# Reshaping a minibinder against PemK

The target is PemK from Streptosporangiales, an mRNA interferase, meaning a toxin that cleaves messenger RNA. The binding site spans strands, helices and loops, and the 71-residue minibinder meets it with its second and third helices.

Target sequence: MIAAIRRGSVFLVNDTVLTLPPNDGRQYHQQRHVVVMSGNLRNSDPNWPTVLVVPTSTQGKLATAYCVKLDKGVGNLPKSCWARATMPQPILKEDLRDRAGDLPLPYVDLIVNGMLNYMGLLD

Starting binder: MLRRLEEILSSNPELAERFQDQFSWIFESLDEAAESIEADDEESRAHKEEIEENFDSFLDSLEKVRDRLNQ

This is the structural model for those sequences.
Amino acid sequence: MIAAIRRGSVFLVNDTVLTLPPNDGRQYHQQRHVVVMSGNLRNSDPNWPTVLVVPTSTQGKLATAYCVKLDKGVGNLPKSCWARATMPQPILKEDLRDRAGDLPLPYVDLIVNGMLNYMGLLD
Amino acid sequence: MLRRLEEILSSNPELAERFQDQFSWIFESLDEAAESIEADDEESRAHKEEIEENFDSFLDSLEKVRDRLNQ
Repeated sequence: MIAAIRRGSVFLVNDTVLTLPPNDGRQYHQQRHVVVMSGNLRNSDPNWPTVLVVPTSTQGKLATAYCVKLDKGVGNLPKSCWARATMPQPILKEDLRDRAGDLPLPYVDLIVNGMLNYMGLLD
Repeated sequence: MLRRLEEILSSNPELAERFQDQFSWIFESLDEAAESIEADDEESRAHKEEIEENFDSFLDSLEKVRDRLNQ
């Protein structure tokens, strides 16, 4: 692994490593960006093969209240998208592809709050 | 849902250990959220179903990880 993995790091992955709910069925060979949300203790451990990620989508602008809008350029993203904070998923570090950049901390905090709020941990 | 988790983890003891460290808090939080929703009206029922669907998606991804590590 030559790319740094930190909470808030943005990577490209193949859709096949994720399980996404159906939205229109056109996920053939598609890649998307994900945001690493796992803690840095294990993100930085070269002997630990897994991370927790939150997928992004450029579709579904009518996203739920828990999604976080990431404008183009945030985290070096090439297009505006939505972080789907309701859908954290485990994947392998080796499936993380082209590193785009890192989200500013306020965006990481918004995604954390979306995850916790969705699960009722902020009530 | 715990039964499916147990089936996934029993086939890879190292993954079970990693799951406990890195992922168990999310699994437990989603399970607790789904159980606490009374589903008394259409909105709360839809929310409970959404949590359950996303939980199933989490387990699907975890199963893919298990299969890859077992190779």

All structures and binding effects described here are computed by a model, not measured. Each variant is made from, and compared with, the incumbent, the best design so far. Swaps always refer to binder residues.

## S29G

Q: What happens when this helix 2 serine loses its side chain?

A: S29G is predicted to be advantageous and is carried forward. Serine rests against target M119, which glycine hardly reaches, while binder D21 gains packing against target R42. These contacts do not clearly explain the gain.

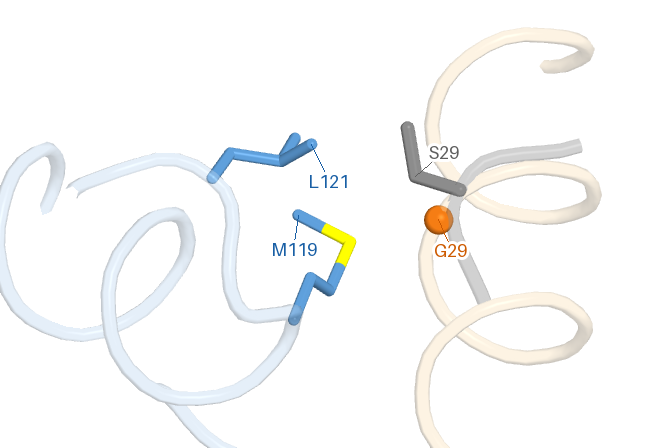
S29G beside target M119 and L121, with the old side chain gray, the new residue orange and the target blue. Dashes in these pictures mark polar contacts in a single prediction; only those that persist from model to model count as bonds in the text.

## F23N/F58W

Q: How do asparagine and tryptophan fare in place of phenylalanines?

A: F23N/F58W scores far below the incumbent. Binder F23 lies against target T50, V51, L52 and P90, and binder F58 also meets that proline. The variant cannot be placed reliably, and neither swap can be blamed alone.

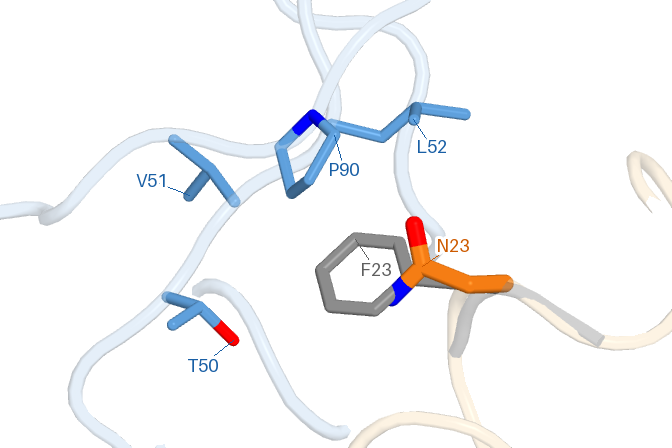
F23N among target T50, V51, L52 and P90.

## S57Y

Q: What does an aromatic ring do here on helix 3?

A: S57Y is predicted to be tolerated, with essentially no change, so the incumbent stays. Tyrosine keeps serine's contact with target T19 and also reaches target P21 and M87. Touching more surface does not automatically help.

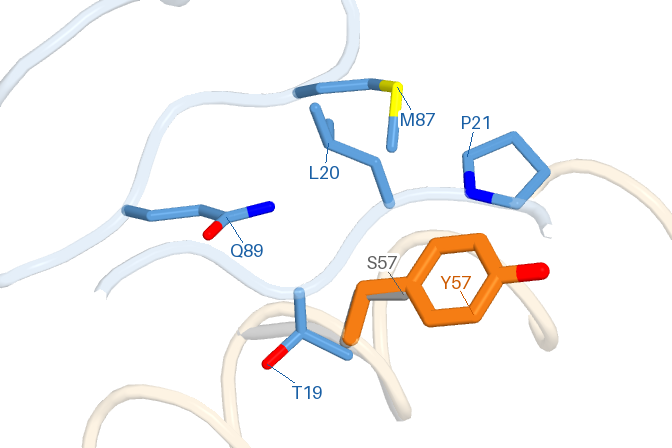
S57Y near target T19, P21 and M87.

## F23W

Q: What if the ring at position 23 grows?

A: F23W is predicted to impair binding greatly. Tryptophan still meets target T50, L52 and P90 but loses V51, and binder D21 stops packing against target R42. The larger ring probably fits this strand surface poorly.

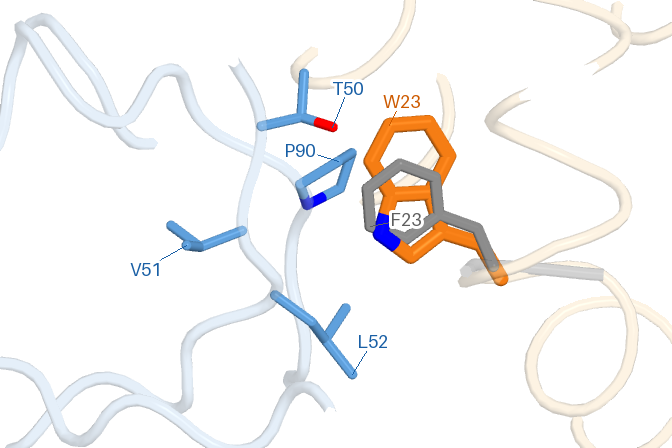
F23W against target T50, V51, L52 and P90.

## F23L/S57H

Q: How does leucine at 23 combine with histidine at 57?

A: With F23L/S57H, the modelled interaction gets much weaker. No dependable arrangement emerges. Since position 57, beside target T19, accepts tyrosine, losing the phenyl ring from the target's strands is the likelier cause.

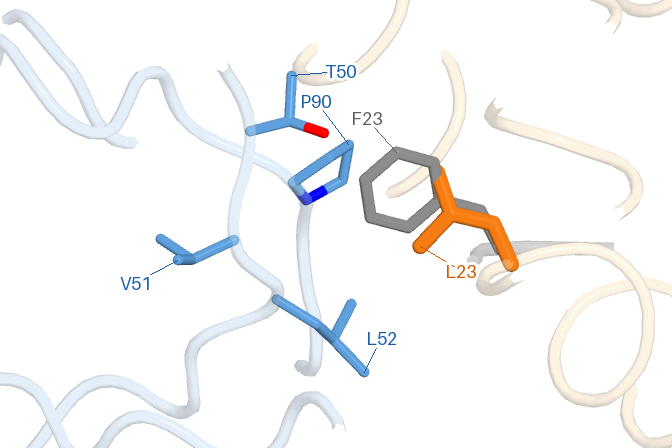
F23L beside target T50, V51, L52 and P90.

## L30R/D60E

Q: What follows from arginine on helix 2 and a longer acid on helix 3?

A: L30R/D60E is predicted to be very damaging. Leucine nestles against target Y118 and M119, which arginine only grazes, while either acid at 60 touches target T19. A charge at a hydrophobic patch is the plausible problem, though the swaps are not separated.

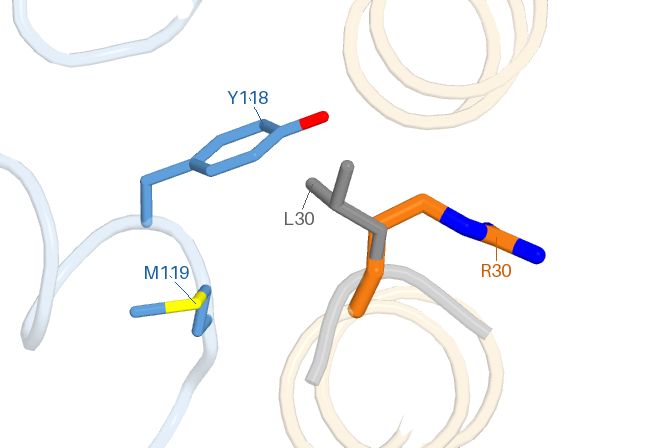
L30R next to target Y118 and M119.

## F23D

Q: How does position 23 respond to an acid?

A: F23D is predicted to be very harmful. Aspartate loses target T50 and V51 and scarcely reaches L52 and P90. A short, charged side chain presumably leaves this largely nonpolar surface uncovered and is costly to remove from water.

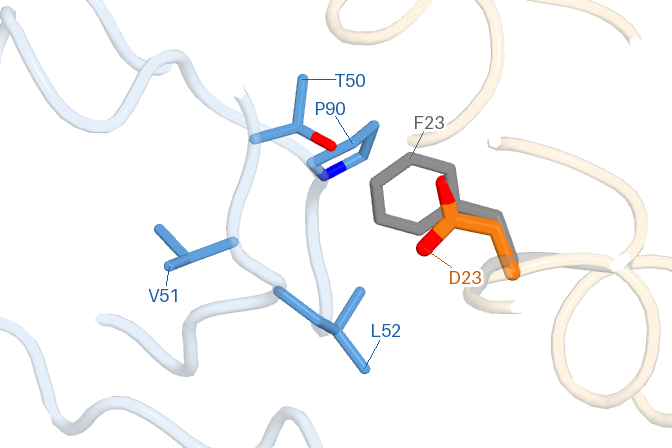
F23D facing target T50, V51, L52 and P90.

## F23S/L69P

Q: What about serine at 23 with proline near the binder's end?

A: F23S/L69P scores far below the incumbent. With no trustworthy placement, the new contacts are unknown. Serine removes the ring, while proline replaces a leucine that touches target L92 and may disturb helix 3, so either could matter.

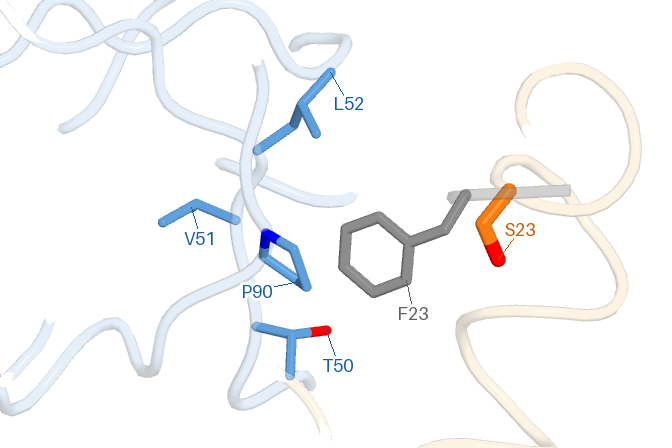
F23S, overlaid on the earlier design's pose, near target T50, V51, L52 and P90.

## N54M

Q: What happens when methionine replaces a polar residue on helix 3?

A: N54M makes the modelled interaction much weaker. Asparagine hydrogen-bonds to target Y118 and the backbone of target T86. Methionine touches both, plus target M87 and P88, but makes neither bond, and binder S61 and K64 each lose a hydrogen bond to target T19. Added packing apparently cannot repay these polar losses.

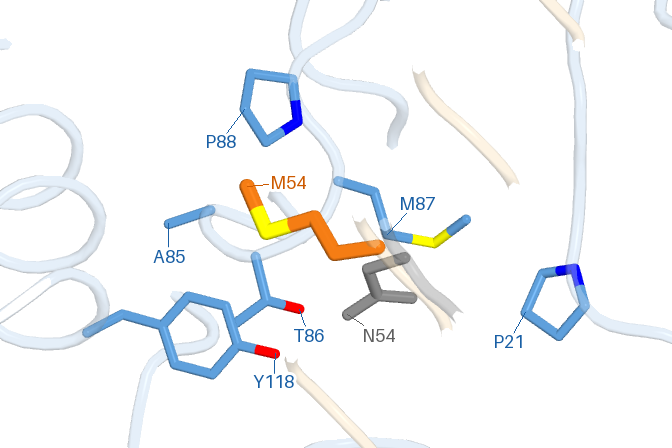
N54M among target T86, M87, P88 and Y118.

## Q22S/I51V

Q: What does shortening a side chain on each contacting helix do?

A: Q22S/I51V is predicted to impair binding severely. Glutamine hydrogen-bonds to target W48 and T50, including the latter's backbone, whereas serine merely brushes target R42 and W48. Valine retains isoleucine's contact with target Y118, which suggests the lost bonds matter more.

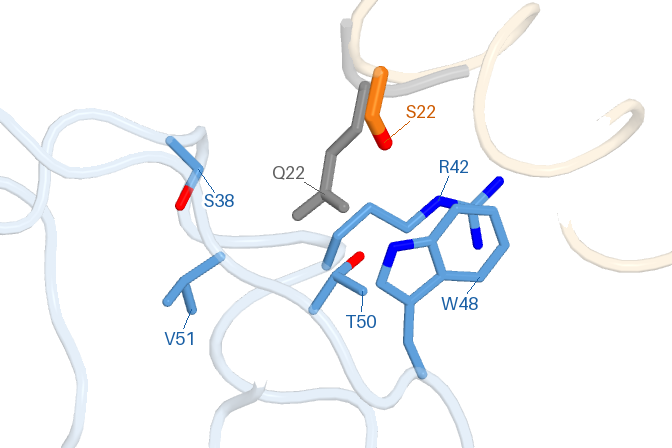
Q22S near target R42, W48 and T50.

## D21Q

Q: What if the acid at 21 becomes a neutral amide?

A: D21Q is predicted to be harmless but no better, and is not kept. A hydrogen bond replaces the salt bridge to target R42, and contact with target W48 persists. The charge itself seems dispensable.

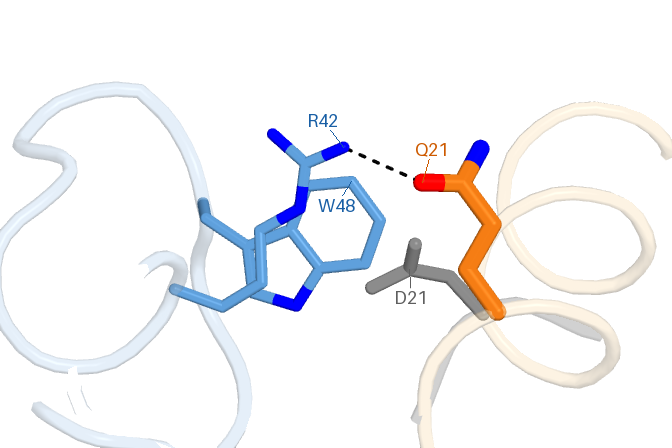
D21Q beside target R42 and W48.

## G29A/R68L

Q: How do alanine at 29 and leucine at 68 fare together?

A: G29A/R68L is predicted to be highly damaging. The model finds no convincing complex. Arginine lies against target L92 and forms salt bridges with target E94 and D95, bridges that leucine cannot make. That may explain the result, but alanine, near target M119, could contribute.

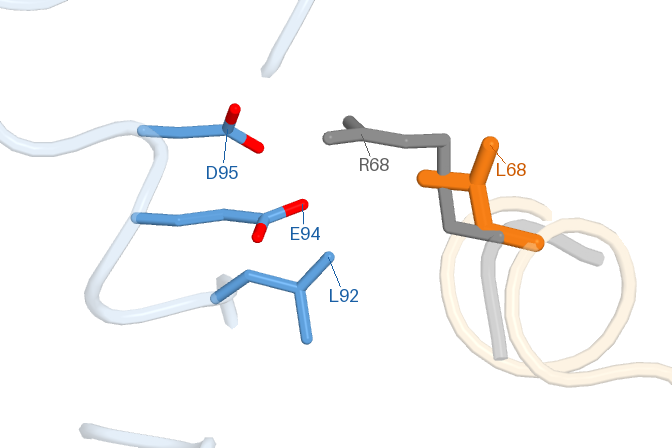
R68L, superimposed on the earlier design's pose, with target L92, E94 and D95.

## Q22V/E50V

Q: What comes of replacing two polar residues with valine?

A: The modelled interaction gets far weaker with Q22V/E50V. Its geometry is uncertain, but valine cannot reproduce glutamine's hydrogen bonds to target W48 and T50. Binder E50 only skims target T64 and Y118, making position 22 the stronger suspect.

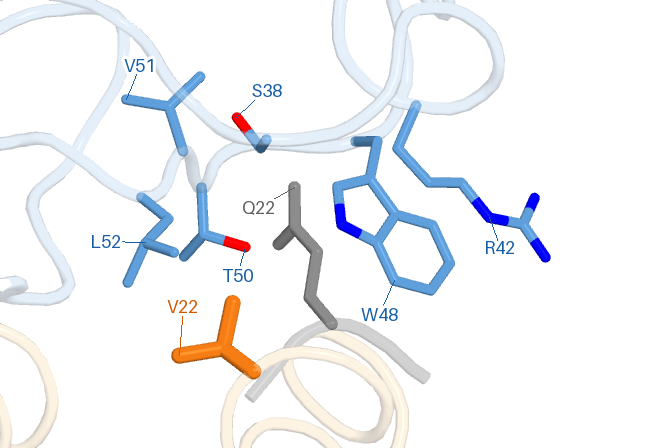
Q22V, set onto the earlier design's pose, near target R42, W48 and T50.

## E50I/S57D

Q: What if a negative charge moves along helix 3?

A: E50I/S57D scores below the incumbent. Position 50 remains marginal to the interface, and aspartate, like serine, touches target T19. Binder Q22 loses packing against target W48, and binder S61 a hydrogen bond to target T19's backbone. Other contacts appear, however, so the cause is unclear.

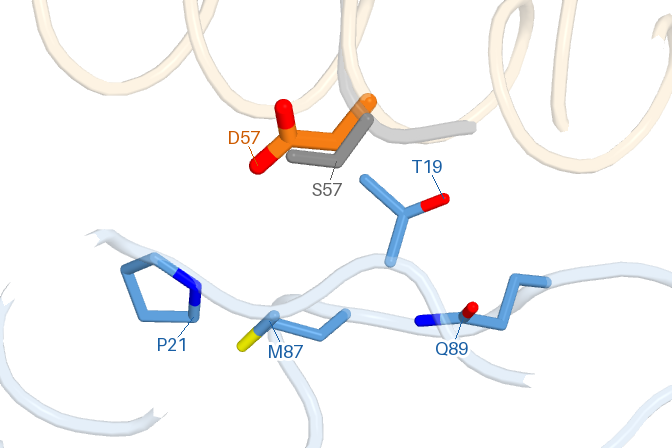
S57D near target T19, P21, M87 and Q89.

## F23L/E50K

Q: How does leucine at 23 fare alongside a charge reversal?

A: F23L/E50K is predicted to be strongly harmful. No reliable placement results. Both variants containing F23L fare badly, suggesting that leucine cannot replace the flat ring, although it is never tested alone.

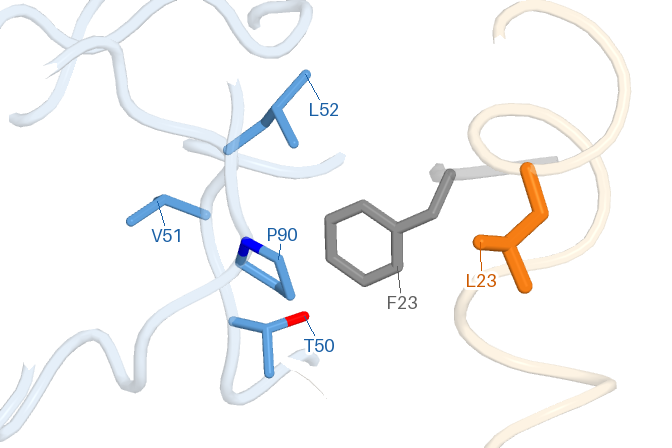
F23L with target T50, V51, L52 and P90.

## D21H/Q22L

Q: What happens when these helix 2 neighbours change together?

A: D21H/Q22L scores far below the incumbent. The bound arrangement is unresolved. The swaps remove the acid paired with target R42 and the amide bonded to target W48 and T50. Given that D21Q is tolerated, the amide is probably the greater loss.

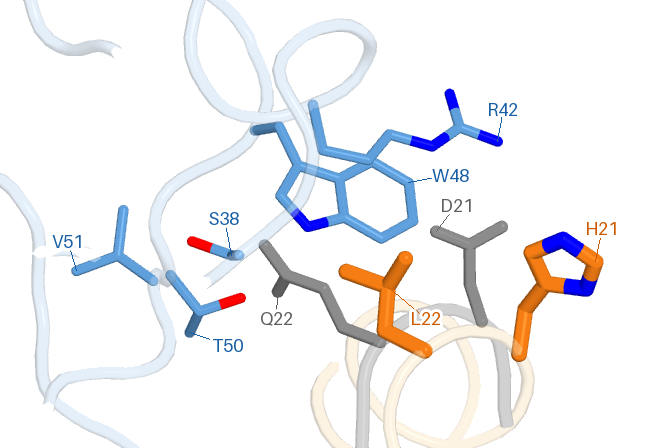
D21H/Q22L, overlaid on the earlier design's pose, beside target R42, W48 and T50.

## Q22I/V65W

Q: What do isoleucine at 22 and tryptophan at 65 bring?

A: Q22I/V65W is predicted to impair binding sharply. The model cannot position it with confidence. Isoleucine lacks glutamine's hydrogen-bonding group, and tryptophan may crowd the spot where valine meets target I91.

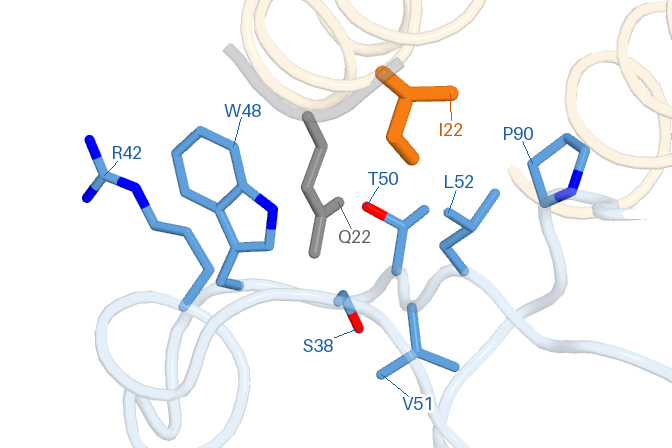
Q22I, placed on the earlier design's pose, near target R42, W48 and T50.

## R18F/I51L

Q: How does phenylalanine at 18 combine with leucine at 51?

A: R18F/I51L is predicted to improve binding greatly, and both swaps join S29G in the incumbent. Phenylalanine, like arginine, lies against target W48 and P49, and leucine keeps isoleucine's contact with target Y118. Binder E17 now reaches target W48 and binder V65 reaches target P90, although binder S61 loses its hydrogen bonds to target T19 and Q89. An aromatic ring plausibly suits tryptophan and proline better, and leucine may fit the tyrosine more comfortably, but the credit belongs to the pair.

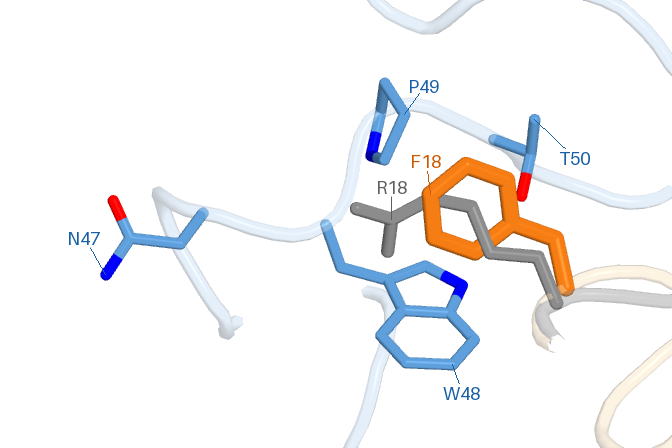
R18F beside target N47, W48, P49 and T50.

## L30M/A33K

Q: What do longer side chains at 30 and 33 do?

A: L30M/A33K scores far below the new incumbent. Methionine keeps target M119 but trades Y118 for P88. Lysine retains alanine's contact with target M119, adds G120 and forms a salt bridge with D123. Losing the tyrosine contact may outweigh these gains, though neither swap is isolated.

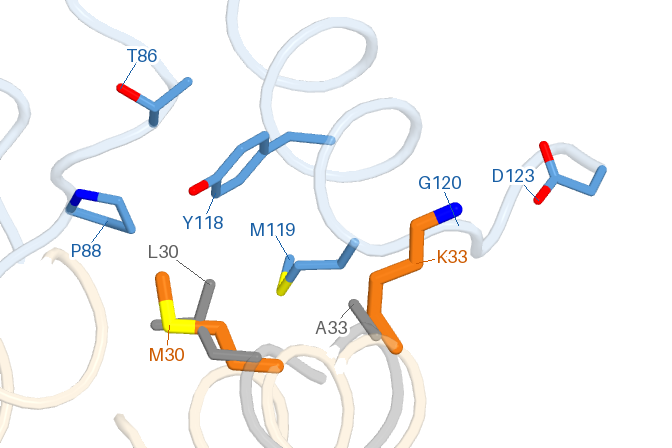
L30M/A33K among target P88, Y118, M119, G120 and D123.

## What PemK wants from a binder

The best design is R18F/S29G/I51L, which scores far above the start and has a confidently modelled interface.

Final binder: MLRRLEEILSSNPELAEFFQDQFSWIFEGLDEAAESIEADDEESRAHKEELEENFDSFLDSLEKVRDRLNQ

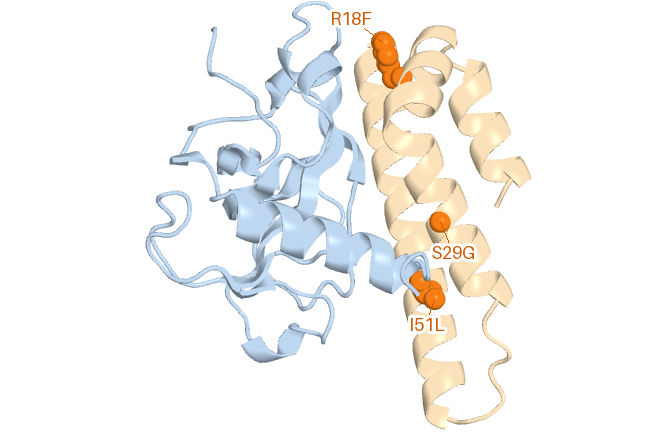
The final complex, with the target pale blue, the binder pale orange and side chains that differ from the start as orange spheres.

On helix 2, the predictions favor phenylalanine at 23, covering target T50, V51, L52 and P90. They also favor glutamine at 22, hydrogen-bonded to target W48 and T50, although that evidence comes from paired swaps. On helix 3, they favor asparagine at 54, bonded to target T86 and Y118.

Around these anchors, the preferred design has glycine at 29 and pairs phenylalanine at 18, against target W48 and P49, with leucine at 51, against target Y118. Paired swaps also suggest keeping leucine at 30 by target Y118 and M119, and arginine at 68 by target E94 and D95. There is some freedom at binder positions 21 and 57, which accept glutamine and tyrosine respectively.

The predictions argue against enlarging, shrinking or charging position 23, and against trading the hydrogen-bonding amides at 22 and 54 for hydrophobic side chains. Extra contacts alone are no reason to expect stronger binding.